The target is the DUF3052 domain-containing protein from the Terrabacteria group.

Target sequence: MVDSPLIKKLCIKSGQRMIIINPPVGYMDLLGALPEGVELATELEGTFDFIHLFVQTISELENFAPKVISALKYDGMLWIAYPKRTSKVKTDIYRDVGWDVIENAGLRGVSQIAINDVWSALRFRPAERVGK

Starting minibinder sequence: MSDEEIERELSRAVKRAFIRQEFEAARRKLRELGGGNPRIMRRVYERYSLVPGPQFMAHLFAPLQ

All structures and outcomes here come from computation on modelled interfaces, not from experiment.

## Mutant 1: G53Y

What happens when G53Y puts a large aromatic side chain into a loop of the binder? The mutant scores below the starting design. Neither can be placed on the target with confidence, so contacts cannot explain the difference, and Gly53 stays.

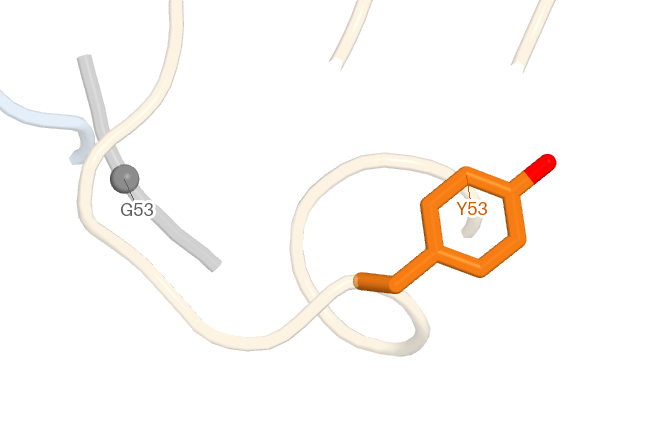
G53Y, with the old binder laid onto the new pose and no target residue near enough to draw; close-ups show old side chains in gray, new ones in orange and target residues in blue. Dashes in these pictures mark polar contacts in a single prediction; the text goes by what most predictions agree on, which may be fewer bonds.

## Mutant 2: P54N

Does it help to swap the rigid proline in the binder's fourth helix for a polar amide, with P54N? Predicted affinity decreases. The binder's position remains uncertain, leaving no contacts to interpret, and the starting design is kept.

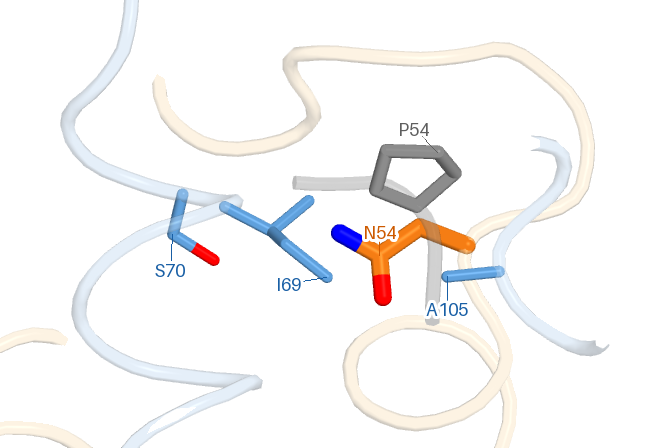
P54N, with the old binder laid onto the new pose, beside target Ile69, Ser70 and Ala105.

## Mutant 3: V51H and Q55N

How does the binder fare with V51H in its third helix and Q55N in its fourth? The pair is expected to reduce affinity and is dropped. There is still no reliable pose, and the effects of the two changes cannot be separated.

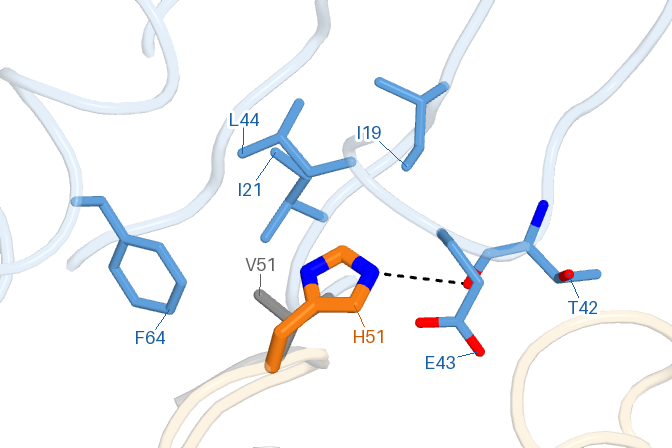
V51H, with the old binder laid onto the new pose, near target Ile19, Ile21 and Thr42.

## Mutant 4: L50F

What if L50F replaces a leucine in the third helix with an aromatic ring? Predicted affinity increases, and this becomes the best design so far.

Where the starting design has no dependable placement, the mutant has a defined one, with binder Phe50 resting against target Leu44, Phe64 and Lys67. A broad, nonpolar ring plausibly suits this patch, which offers a leucine, another ring and the hydrocarbon stem of a lysine. Phe50 is carried forward.

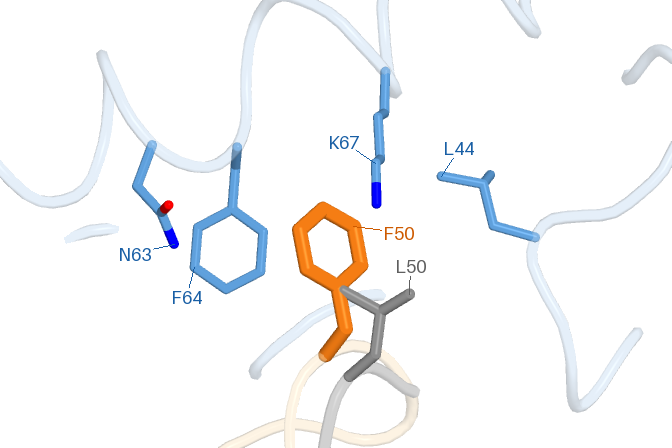
L50F beside target Leu44, Asn63, Phe64 and Lys67.

## Mutant 5: F50W and H59M

What comes of a larger ring, F50W, together with H59M in the fourth helix? This mutant scores below the best design so far and is set aside.

Beforehand, binder Phe50 lies against target Leu44, Phe64 and Lys67, and binder His59 touches target Val25. Afterwards, the pose is uncertain. Tryptophan may be too bulky for the patch, but the methionine could also be responsible.

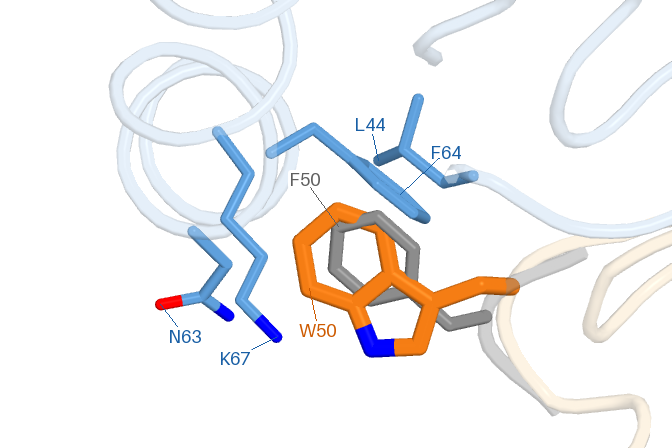
F50W with target Leu44, Asn63, Phe64 and Lys67.

## Mutant 6: F50W and V51N

And if F50W is paired with a change next door, V51N? Predicted affinity decreases sharply, so neither is kept.

In the best design so far, binder Val51 nestles against target Ile19 and Ile21, on a strand, and Thr42, in a loop. The mutant has no clear placement. Asparagine's amide needs hydrogen-bond partners that isoleucine side chains cannot supply, which may add to any cost of the tryptophan.

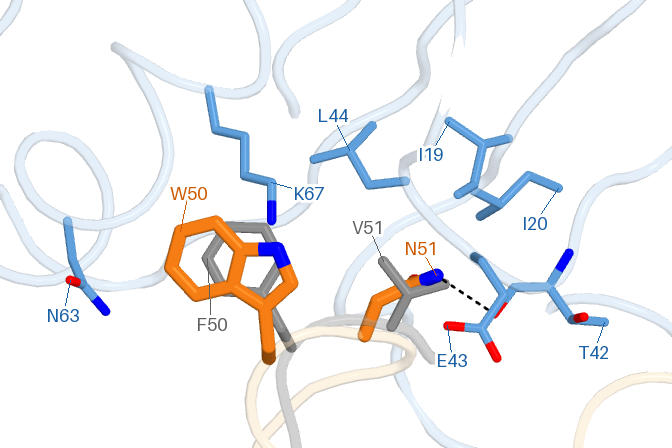
V51N and F50W among target Ile19, Ile20, Thr42, Leu44 and Lys67.

## Mutant 7: F18S

How does the design respond when F18S puts a small polar residue in the first helix? The change is expected to reduce affinity greatly, and Phe18 stays.

Binder Phe18 leans on target Pro23, and with serine the model no longer settles on a pose. Aromatic faces pair well with proline rings, and serine probably offers too little surface to take over.

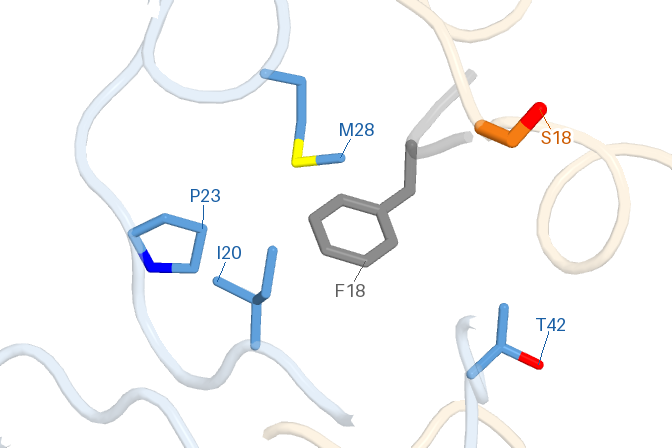
F18S, laid onto the earlier design's pose, with target Ile20, Pro23, Met28 and Thr42.

## Mutant 8: F50R

Can a long, positively charged side chain, F50R, serve in place of the third helix's phenylalanine? The mutant scores below the best design so far, which keeps Phe50.

The ring's contacts with target Leu44, Phe64 and Lys67 give way to an uncertain pose. A likely reason is that arginine brings charge to a largely nonpolar patch, close to a lysine that is itself positive.

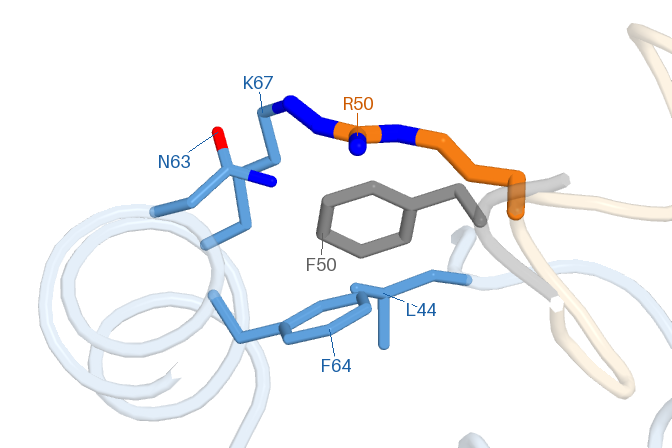
F50R next to target Leu44, Asn63, Phe64 and Lys67.

## Mutant 9: K15R and H59R

What do arginines do in the first and fourth helices, with K15R and H59R? Together they are expected to reduce affinity, and both are discarded.

Binder Lys15 touches target Thr42 and forms a salt bridge with target Glu43, while binder His59 meets target Val25. The mutant cannot be placed reliably. K15R preserves the charge, so H59R may be the more disruptive change, but neither is tested alone.

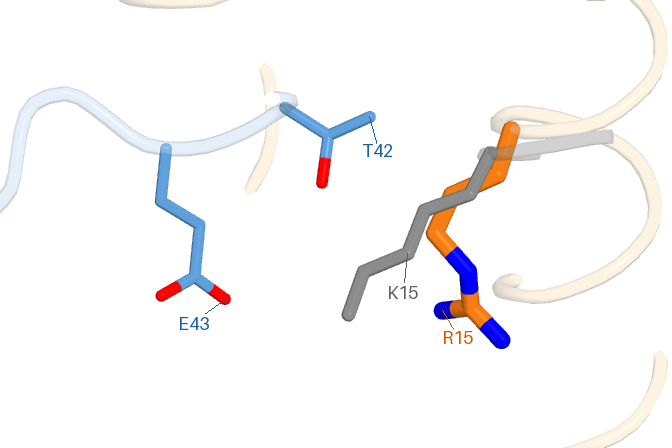
K15R beside target Thr42 and Glu43.

## Mutant 10: Q55L

Is anything gained when Q55L makes a polar position in the fourth helix hydrophobic? Predicted affinity decreases, and the change is not kept.

Binder Gln55 hydrogen-bonds to target Asn22 through both its backbone and its side chain, and it touches target Pro24. With leucine the pose becomes doubtful, perhaps because its side chain cannot form a hydrogen bond.

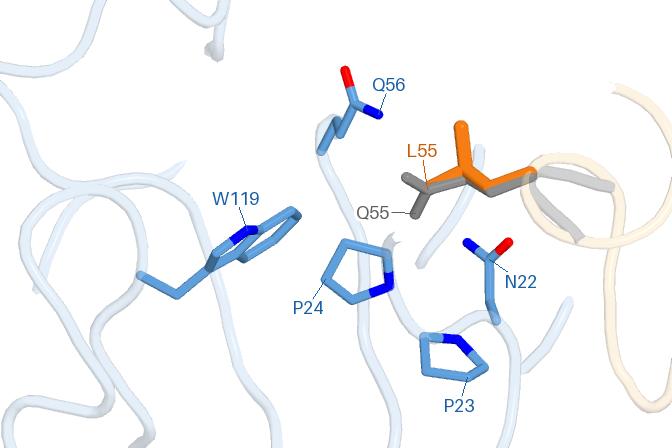
Q55L near target Asn22, Pro23, Pro24, Gln56 and Trp119.

## Mutant 11: I6V and F50R

What happens when I6V trims a side chain in the first helix alongside F50R? This mutant scores far below the best design so far and is dropped.

Binder Ile6 has no steady contact with the target, whereas binder Phe50 occupies the patch around target Phe64. As with F50R alone, no trustworthy pose remains. The larger drop hints at an added cost from I6V, which the contacts do not explain.

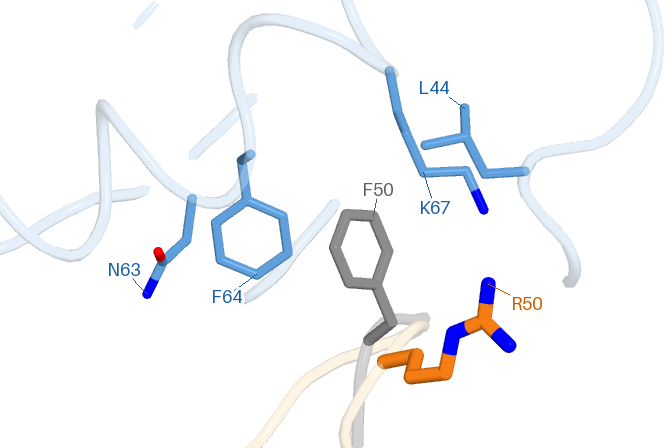
F50R in the double mutant, with target Leu44, Asn63, Phe64 and Lys67.

## Mutant 12: G36A and Q55N

What follows from G36A in the second helix combined with a shorter amide, Q55N? The pair is expected to enhance affinity, and both changes join L50F in the best design so far.

Binder Asn55 keeps the backbone hydrogen bond to target Asn22. Its side chain now bonds to the side chain of Asn22, where glutamine reaches the backbone, and the contact with target Pro24 is lost. Binder position 36 makes no steady target contact either way, though alanine may stabilize the helix. Neither change can take sole credit, and Q55N also appears in the lower-scoring mutant 3, with V51H and without Phe50.

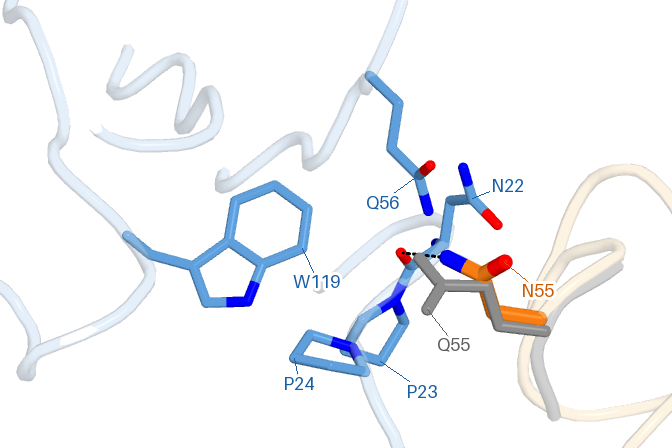
Q55N with target Asn22, Pro23, Pro24, Gln56 and Trp119.

## Mutant 13: F18Y

Does adding a hydroxyl to the first helix's ring, F18Y, make a difference? Predicted affinity decreases, so Phe18 is retained.

Binder Tyr18 keeps the contact with target Pro23, adds one with target Thr42 and hydrogen-bonds to the backbone of target Ile20. These extra contacts do not account for the decrease. One possibility is that taking the hydroxyl out of water costs more than the new bond returns.

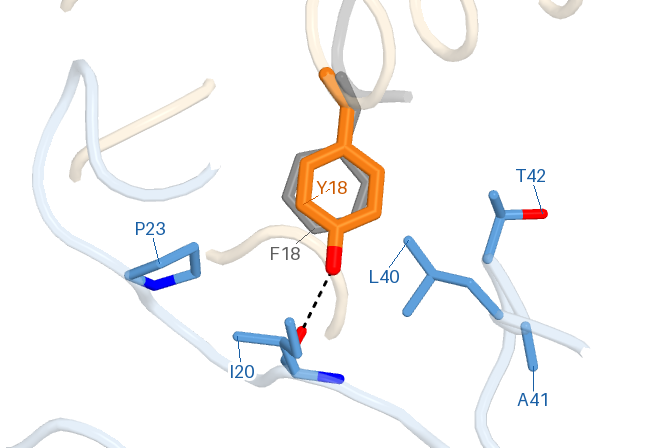
F18Y among target Ile20, Pro23, Leu40, Ala41 and Thr42.

## Mutant 14: F18G

What if F18G removes that side chain altogether? The mutant scores far below the best design so far and goes no further.

No ring is left to cover target Pro23, and the binder's placement becomes unclear. Glycine can also loosen a helix, but the similar result with serine points to the missing ring as a shared cause.

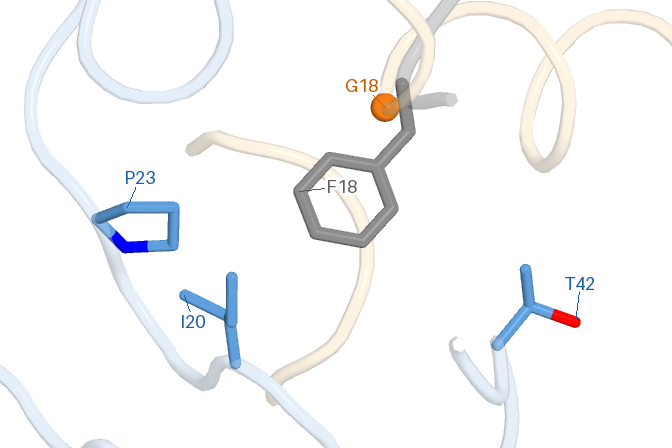
F18G, laid onto the earlier design's pose, with target Ile20, Pro23 and Thr42.

## Mutant 15: V51Y

How does an aromatic side chain fare at the third helix's valine, with V51Y? It is expected to reduce affinity substantially, and Val51 stays.

The valine fits against target Ile19, Ile21 and Thr42, while tyrosine yields no convincing pose. Like the histidine and asparagine tried here in paired changes, tyrosine is longer and more polar than valine, suggesting that the site prefers something compact and nonpolar.

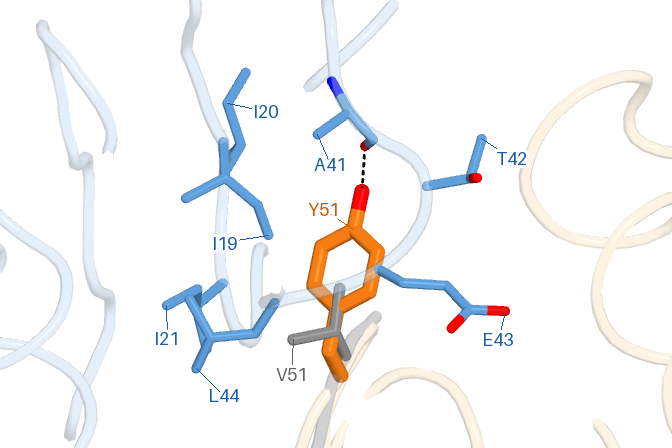
V51Y near target Ile19, Ile20, Ile21, Thr42 and Glu43.

## Mutant 16: H59L

Would a purely hydrophobic side chain, H59L, suit the fourth helix? Predicted affinity decreases steeply, and the histidine is kept.

Binder His59 sits against target Val25, which might seem a natural partner for leucine, yet the mutant's pose is unresolved. The contact alone does not explain this. Histidine's flat, polar ring may matter in a way that leucine, methionine and arginine do not reproduce.

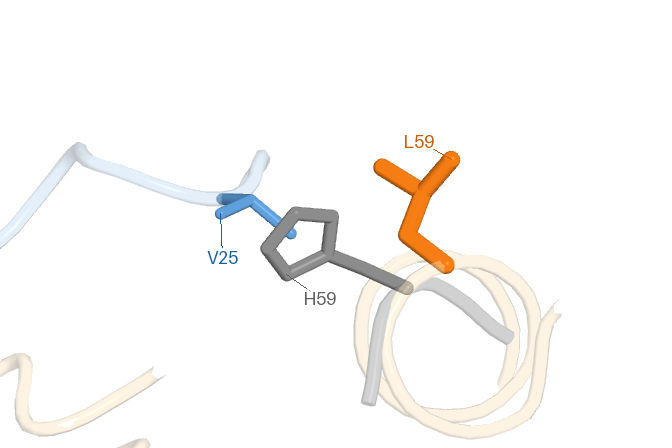
H59L beside target Val25.

## Mutant 17: R47K

Are the two positive side chains interchangeable in the third helix, as in R47K? The lysine mutant scores below the best design so far, so Arg47 remains.

Both binder residues form a salt bridge with target Glu43, so the contacts show no clear cause. Arginine's broad guanidinium group may engage the carboxylate with better geometry than lysine's amine.

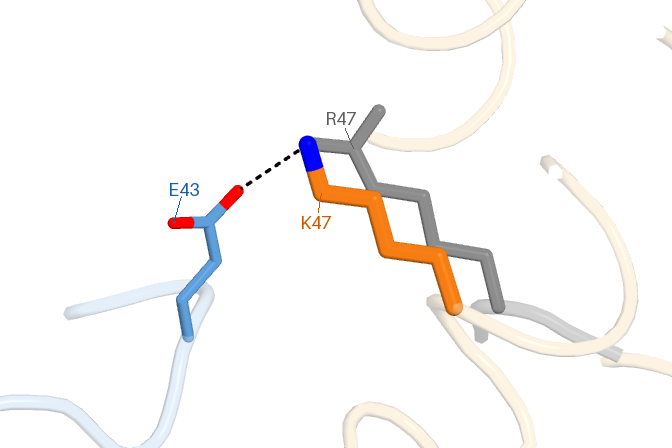
R47K with target Glu43.

## Mutant 18: P52F

What happens when P52F exchanges the third helix's proline for an aromatic residue? Predicted affinity increases greatly, and the change is kept.

Binder Pro52 makes a backbone-to-backbone hydrogen bond with target Asn22. Phe52 instead lies against target Thr42, and a backbone bond to Asn22 now comes from binder Val51. Elsewhere, binder Gln21 gains a hydrogen bond to the backbone of target Gly26 and loses contact with target Met28. Binder Arg47 and Tyr48 settle against target Glu43, while binder Lys15 loses its salt bridge to that residue. The gain may therefore reflect a resettling of the interface as well as the new ring's own contact.

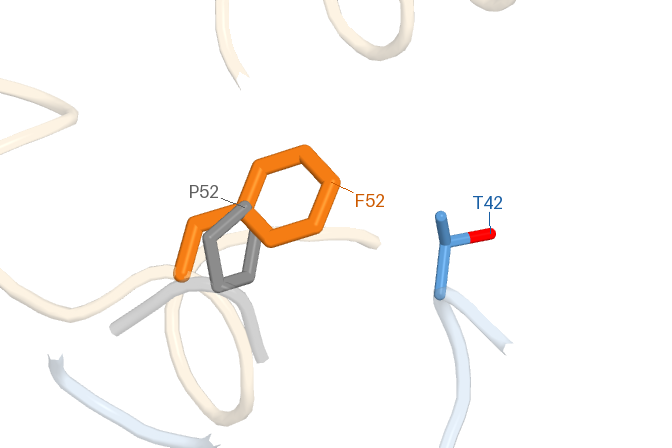
P52F next to target Thr42.

## What the target wants from a binder

The best design overall is mutant 18, which carries G36A, L50F, P52F and Q55N. It scores far above the starting design, and its interface is predicted with confidence.

Final sequence: MSDEEIERELSRAVKRAFIRQEFEAARRKLRELGGANPRIMRRVYERYSFVFGPNFMAHLFAPLQ

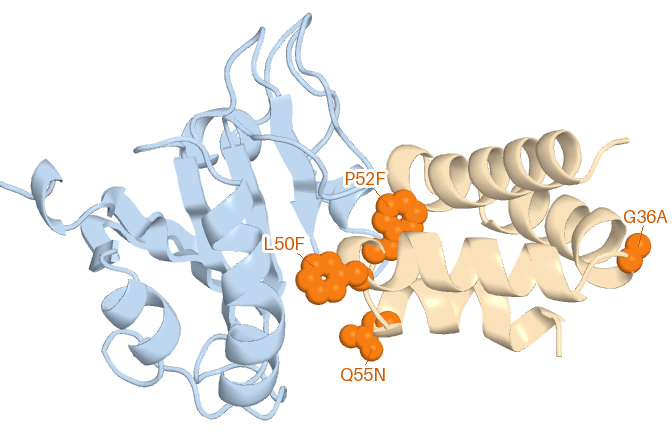
The whole final complex, with the target in pale blue, the binder in pale orange and the side chains that differ from the start as orange spheres.

The predictions favor a nonpolar run in the binder's third helix: phenylalanine at 50 against target Leu44, Phe64 and Lys67, a compact valine at 51 against target Ile19, Ile21, Thr42 and Glu43, and phenylalanine at 52 against target Thr42. From the binder's other helices, they favor a plain aromatic ring at 18 over target Pro23 and histidine at 59 beside target Val25.

Polar contacts complete the modelled interface. Arginine is preferred to lysine at binder position 47 for the salt bridge with target Glu43, while binder Gln21 and the backbone of Val51 bond to the backbones of target Gly26 and Asn22, respectively. An amide at binder position 55 fares better than leucine, although Asn55 is favored only jointly with Ala36, and neither is among the final design's steady contacts.

On the binder, the predictions argue against shrinking Phe18 or adding a hydroxyl to it, placing arginine at 50, putting a bulky tyrosine at 51 and replacing His59 with leucine. Tryptophan at 50, histidine or asparagine at 51, and methionine or arginine at 59 also look unfavorable, though that evidence comes only from paired changes.